The target is the LRRCT domain of human NLR family member X1: VSEYWSVILSEVQRNLNSWDRARVQRHLELLLRDLEDSRGATLNPWRKAQLLRVEGEVRALLEQL

The starting binder is a nanobody, numbered sequentially along its chain: DVQLVESGGGLVQPGGSLRLSCAASGFTSGIRSMGWFRQAPGKEREFIGSIFWRQGDTFYAVSEKGRFTISRDNSKNTLYLQMNSLRPEDTAVYYCAALASRGGDLFDYWGQGTLVTVSS

This is the structural model for those sequences.
Amino acid sequence: VSEYWSVILSEVQRNLNSWDRARVQRHLELLLRDLEDSRGATLNPWRKAQLLRVEGEVRALLEQL
Amino acid sequence: DVQLVESGGGLVQPGGSLRLSCAASGFTSGIRSMGWFRQAPGKEREFIGSIFWRQGDTFYAVSEKGRFTISRDNSKNTLYLQMNSLRPEDTAVYYCAALASRGGDLFDYWGQGTLVTVSS
């Protein structure tokens, strides 16, 4: 969906144990809130589905921290 | 309309420094975050660092820790990247990008890029 976050999430995934955990957690939580807000605001079912998928990826990363 | 314009790229010798700027305009709904990315020939675009616009929190790629600094000037809606101790491996097109709210939705916007060449 968004190349901006896709590139960042890929970098986080590749280097998960090399990051400052608290800083990564804070940034992923801020992203998750923005994604949830967008999903609540959009009426497009395709966009809702895409946002849910990205939210799932972010939640999985948060669980691995 | 929404526009991001990078500037400050050029030719610099190894060990040198360069400061990139990204002027943002047309963001009526507000910027949520901005970041710097780069793409070297034959490589995928890679993340350098980002800043959450309101909070000021910065987040840097592990590989760029210590040499690059992101800053902003809210009065000018401008993002900066200070690059120090440059190496030939830093040669790439550098892109500014923003994540911004528009009509309640979140969209990413990208600049055209500015070329940085590190070579003797």

All structures and effects on binding here are a prediction model's presumably reasonable guesses, not measurements.

What happens when the binder's CDR3 receives the replacement F107E? The predicted effect is positive, and this candidate becomes the running best. Neither side chain holds a steady contact with the target, although binder D105 moves its hydrogen bond from target S38 to T42. The contacts do not explain the gain.

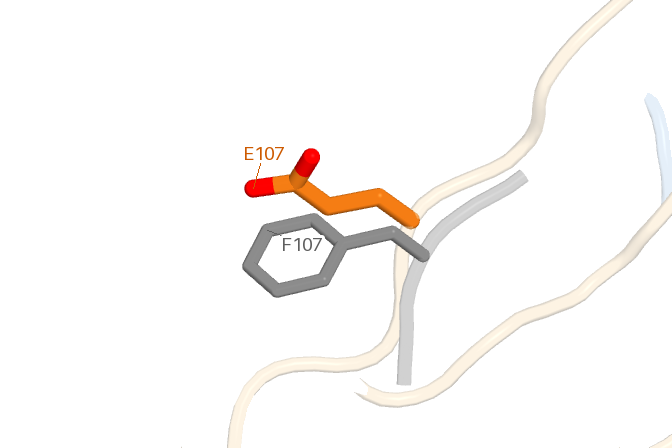
F107E, with no target residue near enough to draw; close-ups show old side chains in gray, new ones in orange and target residues in blue. In every panel, a dashed line is a polar contact in that particular model; the text counts only contacts that most of the models share.

How does F52H, in CDR2, compare with the running best? It is computed to be unfavorable, so F52 stays. The phenylalanine lies against target H27, L30 and L31. Histidine keeps only L30 of these and adds a hydrogen bond to target D34, which in this setting apparently does not repay the lost nonpolar contact.

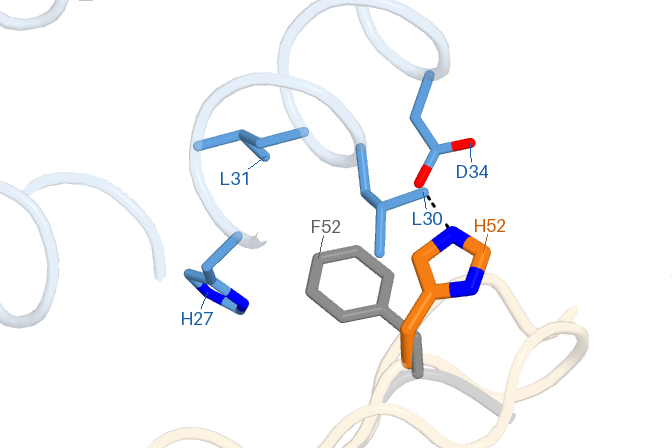
F52H with target H27, L30, L31 and D34.

What does T58A do in the same loop? Its predicted effect is negative, and it is dropped. The threonine has no lasting target contact, and alanine only grazes target R23 and H27. The cost may be indirect, since neighboring binder F59 loses touch with target W19, and binder V62 with target S18.

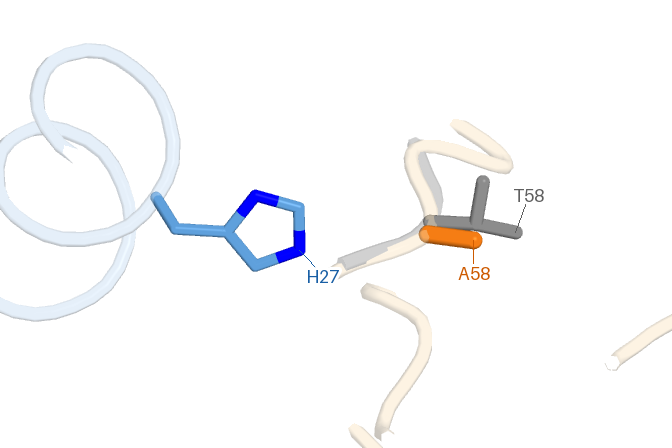
T58A with target H27.

How does the CDR3 replacement D108L fare? It is computed to be strongly unfavorable and is not kept. Binder D108 rests against target S2 and Y4 and hydrogen bonds to the backbone of E3 and Y4. With leucine, the binder cannot be placed reliably on the target. A carboxylate suits the exposed backbone NH groups at the start of a helix, and leucine's inability to bond there is a plausible cause.

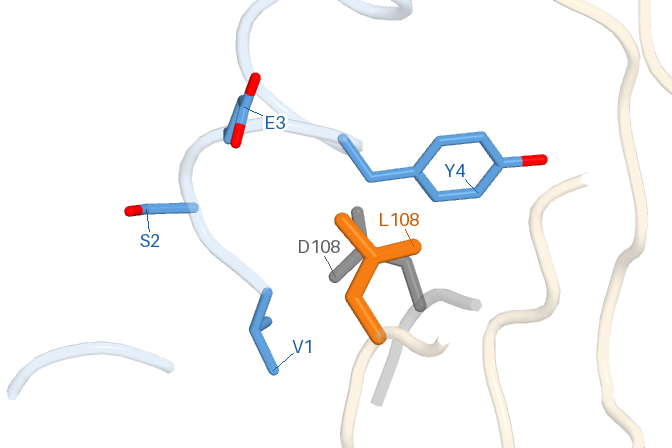
D108L with target V1, S2, E3 and Y4.

What follows from F59T in CDR2? The predicted effect is strongly negative, so F59 remains. Its ring sits among target V12, W19, R23, V24 and H27, whereas the threonine candidate yields no trustworthy complex. A short, partly polar side chain probably cannot cover this broad patch.

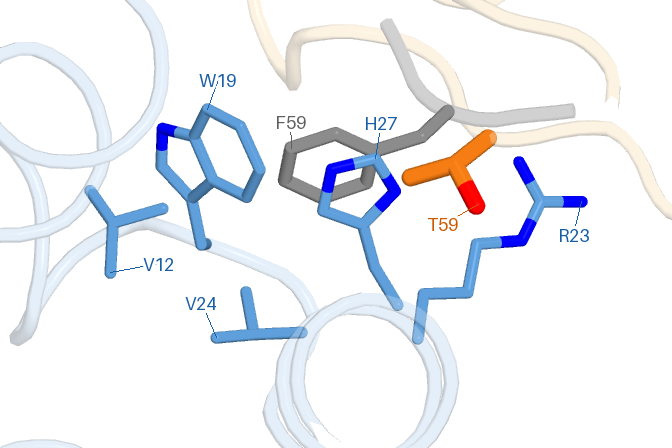
F59T with target V12, W19, R23, V24 and H27.

What about methionine in CDR2, through F52M? This replacement is computed to be unfavorable and is set aside. Methionine preserves the phenylalanine's contacts with target H27 and L30 but not L31, and binder R32 loses its salt bridge to target D34. A flexible chain may fit this helix face less well than the ring does.

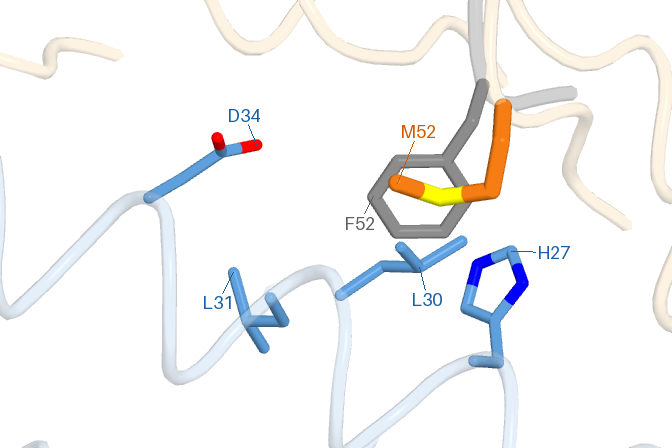
F52M with target H27, L30, L31 and D34.

How do S33T, F52H and D105A, one in each CDR, act together? The combination is computed to be favorable, and all three join F107E in the running best. Binder S33 hydrogen bonds to target Y4, while T33 only brushes Y4, L31 and D34. Binder H52 again trades contact with target H27 and L31 for a hydrogen bond to D34. Binder A105 gives up the aspartate's hydrogen bond to target T42, which the backbone of binder G104 takes over. Since F52H alone is computed to be unfavorable, its surroundings seem to matter, but no single replacement can be given the credit.

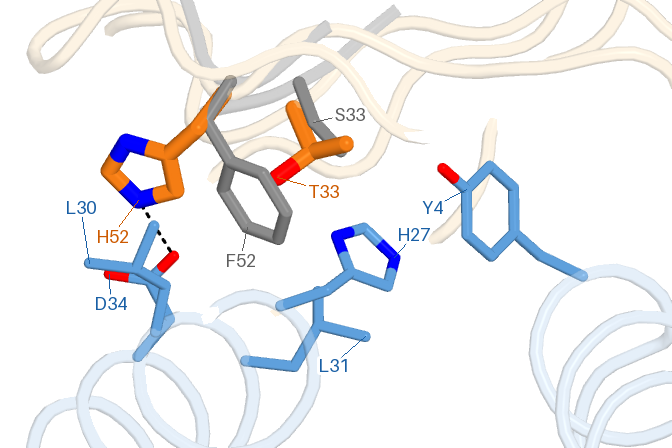
F52H and S33T with target Y4, H27, L30, L31 and D34.

What comes of combining M34L in CDR1 with E107D and D108K in CDR3? The predicted effect is strongly negative, and none is carried forward. In the running best, binder M34 lightly touches target Y4, binder E107 now forms a salt bridge with target R47, and binder D108 bonds to the backbone of target Y4. The candidate has no dependable placement. Reversing the charge at 108 is a reasonable suspect, given D108L, but the three effects cannot be separated.

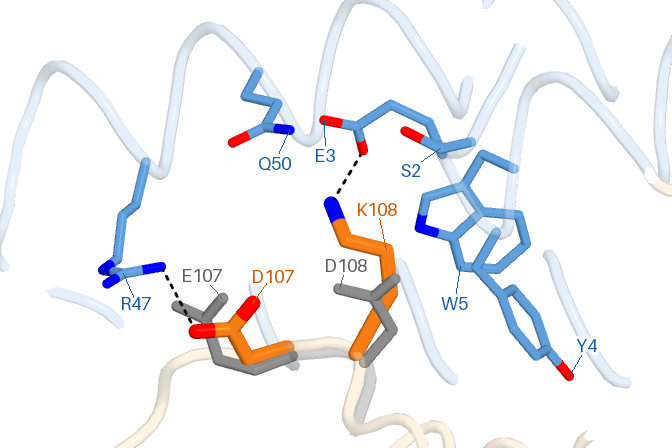
D108K and E107D with target S2, E3, Y4, W5, R47 and Q50.

Does T33K in CDR1 help or hurt? It is computed to be unfavorable, so T33 stays. Where threonine makes only glancing contacts, lysine lies against target W5 and D34 and forms salt bridges with D34 and D37. However, the binder shifts, and its R32 loses the salt bridge to target D34. The lysine may be competing for an acidic patch that already has a partner.

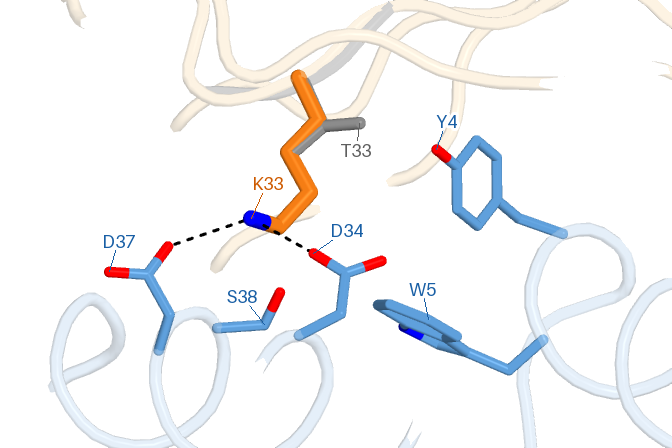
T33K with target Y4, W5, D34, D37 and S38, the old binder overlaid on the new pose.

What is the joint effect of R32Y in CDR1 with H52M and F59T in CDR2? The set is computed to be strongly unfavorable and is discarded. It removes the charge that pairs binder R32 with target D34 and D37, the histidine that bonds to target D34, and the ring that covers the patch around target W19. No reliable complex emerges. F59T does much the same alone in an earlier candidate, so it may be enough to account for this.

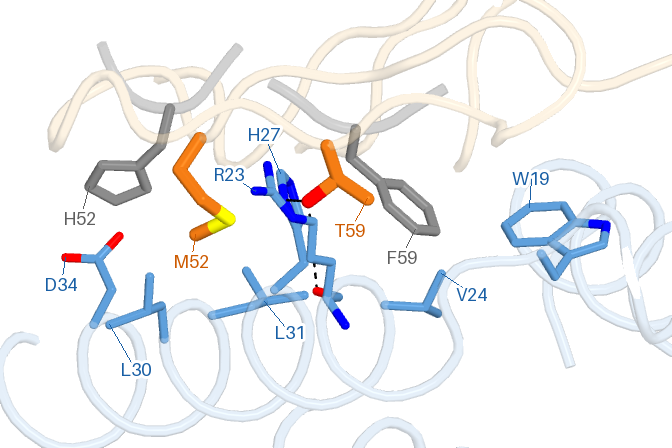
F59T and H52M with target W19, R23, V24, H27, L30, L31 and D34.

How does the design respond to L99W in CDR3? The predicted effect is negative by a wide margin, and leucine is retained. Binder L99 nestles against target Y4 and W5. Tryptophan keeps both and reaches target S2 and D34, but binder H52 loses its hold on target L30 and D34. The bulky ring seems to gain contacts at its neighbors' expense.

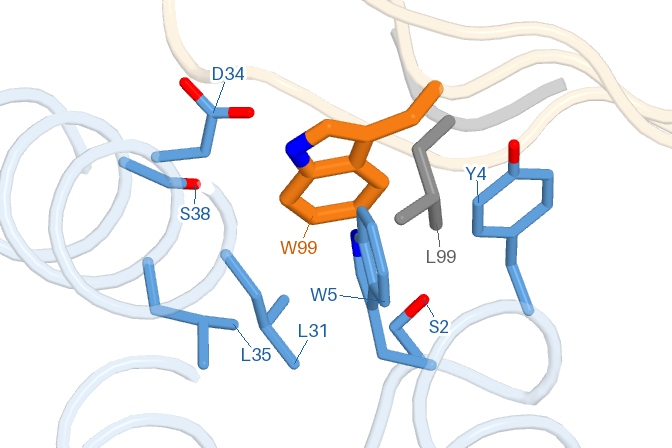
L99W with target S2, Y4, W5, L31, D34, L35 and S38.

And L106T, further along CDR3? This candidate is computed to be strongly unfavorable and is not adopted. Leucine leans on target D34 and L35 while its backbone bonds to S38. Threonine instead touches target S38 and hydrogen bonds to T42, and binder R32 loses its salt bridges to target D34 and D37. The longer nonpolar side chain probably helps seat the loop against this helix.

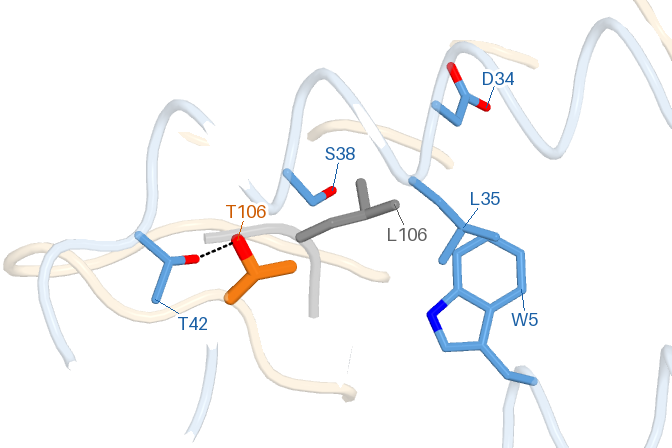
L106T with target W5, D34, L35, S38 and T42.

What does asparagine do in CDR2, as F59N? The predicted effect is negative, leaving F59 in place. Asparagine hydrogen bonds to target H27 and touches L30, but gives up the ring's contacts with target V12, W19, R23 and V24, and the binder shifts. As with threonine, a small polar group appears to be a poor substitute for a broad nonpolar surface.

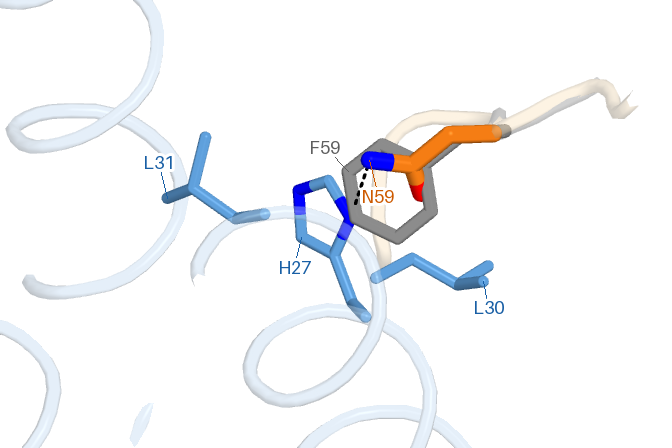
F59N with target H27, L30 and L31, the old binder overlaid on the new pose.

Where does D108V in CDR3 leave the design? It is computed to be strongly unfavorable, so aspartate stays. Valine still touches target Y4 but lacks both the hydrogen bond to its backbone and the contact with target S2. Together with D108L, this suggests that the position needs a hydrogen bond acceptor, perhaps a charged one, more than nonpolar bulk.

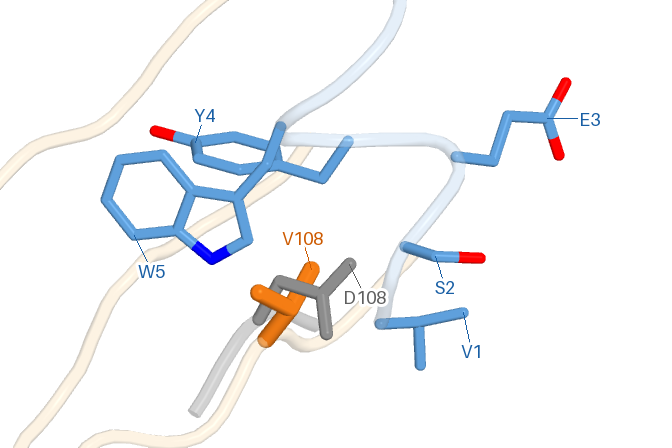
D108V with target V1, S2, E3, Y4 and W5.

What happens when S50H and Q55F in CDR2 accompany G104N in CDR3? Their predicted effect is negative, and all three are dropped. Binder H50 turns serine's light contacts with target Y4 and H27 into hydrogen bonds, and binder F55 settles on target L30, which glutamine only skims. Binder N104 bonds to the backbone of target A41, in place of glycine's backbone bonds to target S38 and T42. Meanwhile binder V62 leaves target S18 and W19, and binder R32 loses its salt bridge to target D37. These losses may outweigh the gains, though no one replacement can be blamed.

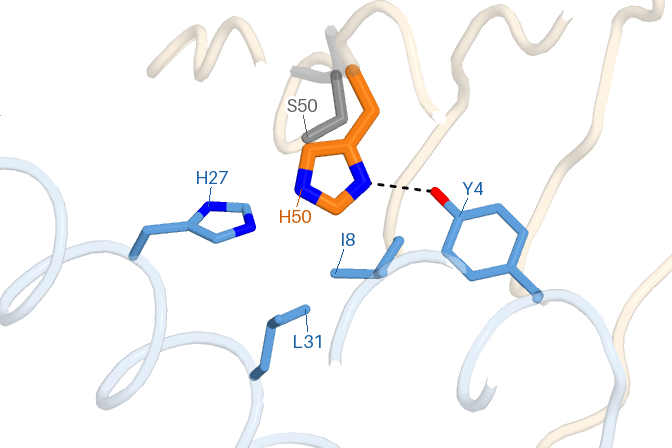
S50H with target Y4, I8, H27 and L31.

How does G35W, at the end of CDR1, turn out? The predicted effect is large and negative, so glycine remains. Binder G35 has only marginal contact with target Y4, whereas tryptophan presses against Y4 and I8. Binder L99 then loses target Y4, and binder F59 loses target V24. Having no side chain at 35 probably leaves room for the target's tyrosine to settle among the surrounding binder residues.

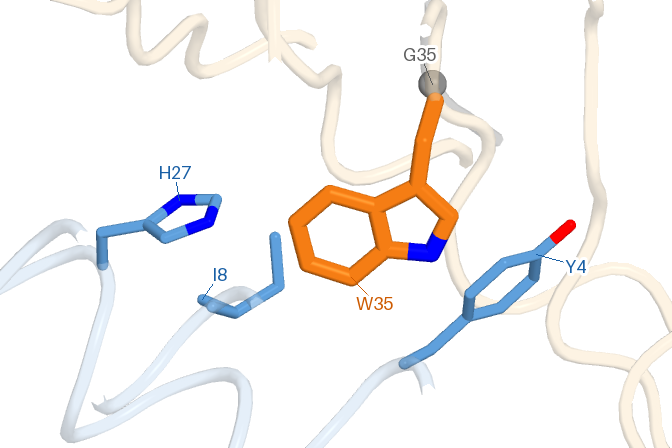
G35W with target Y4, I8 and H27.

What does a charge do in CDR3, with L99E? The replacement is computed to be strongly unfavorable and is not kept. Like leucine, glutamate touches target Y4 and W5, and it adds hydrogen bonds to target W5 and S38 and a salt bridge to R47. Yet the binder shifts, separating its R32 from target D34. Burying a charge beside aromatic rings may be costly, and with L99W this points to a moderately sized nonpolar residue here.

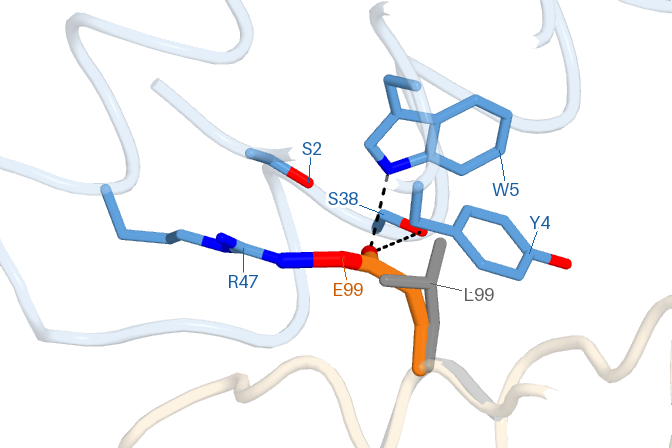
L99E with target S2, Y4, W5, S38 and R47, the old binder overlaid on the new pose.

How does H52Y in CDR2 compare? Its predicted effect is strongly negative, and histidine stays. Tyrosine keeps the contact with target L30 and the hydrogen bond to D34, while also reaching target H27 and bonding to the backbone of L30 and L31. Farther away, binder F59 loses target W19 and binder V62 loses target S18. The local contacts do not explain the result, though the longer ring may disturb the fit elsewhere.

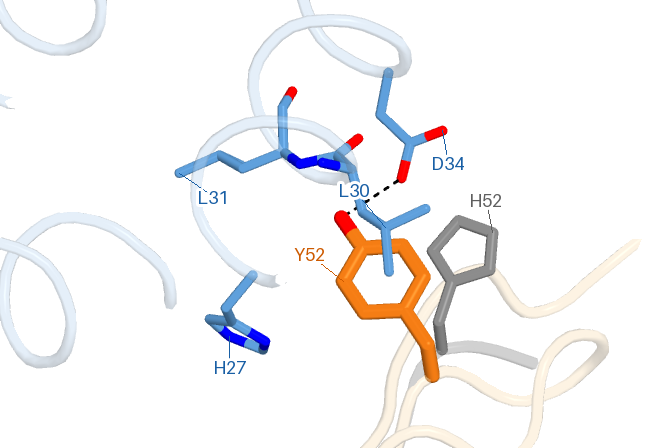
H52Y with target H27, L30, L31 and D34.

What results from Q55E in CDR2? It is computed to be favorable and enters the running best. Glutamine only skims target L30, whereas glutamate rests on it and forms salt bridges with target R26 and R33. These arginines flank L30 along one helix face, so a negative charge likely suits the site while adding almost no bulk.

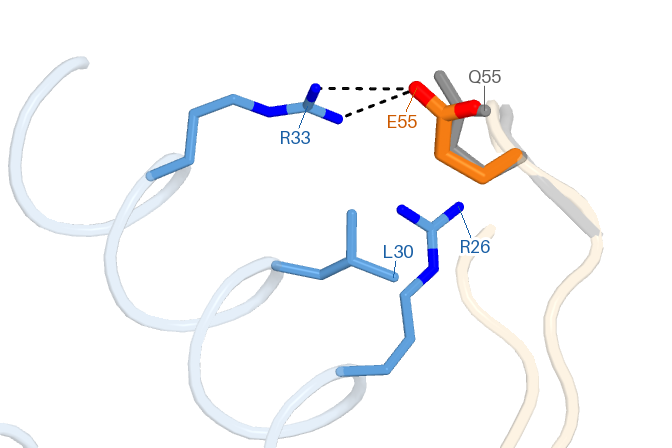
Q55E with target R26, L30 and R33.

The best design overall carries S33T, F52H, Q55E, D105A and F107E. Relative to the start, their predicted effect is strongly positive, and the interface is modelled with moderate confidence.

Its sequence is: DVQLVESGGGLVQPGGSLRLSCAASGFTSGIRTMGWFRQAPGKEREFIGSIHWREGDTFYAVSEKGRFTISRDNSKNTLYLQMNSLRPEDTAVYYCAALASRGGALEDYWGQGTLVTVSS

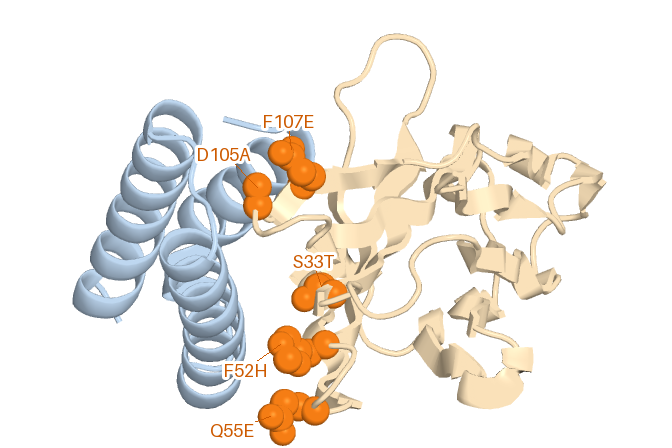
The whole final complex, with the target pale blue, the binder pale orange and side chains that differ from the start as orange spheres.

For this target, the predictions favor a binder that surrounds target Y4 without crowding it. Binder F37, A97, L99 and W110 supply the nonpolar surface, glycine at 35 appears to leave the needed room, and aspartate at 108 bonds to the target's backbone. They also favor phenylalanine at binder 59, over target V12, W19, V24 and H27, and leucine at binder 106, against target D34 and L35.

Around these contacts, the predictions favor complementary polar groups: glutamate at binder 55 between target R26 and R33, and glutamate at binder 107, which ends up paired with target R47. Binder R32 and H52 both meet target D34, although the histidine is favored only in company with S33T and D105A.

The predictions argue against small polar residues at binder 59 or 106, nonpolar residues at 108, tryptophan at 35 or 99, glutamate at 99, tyrosine at 52 and lysine at 33. Several of these add contacts of their own while displacing others, so a new contact is best judged by what happens to the rest of the interface.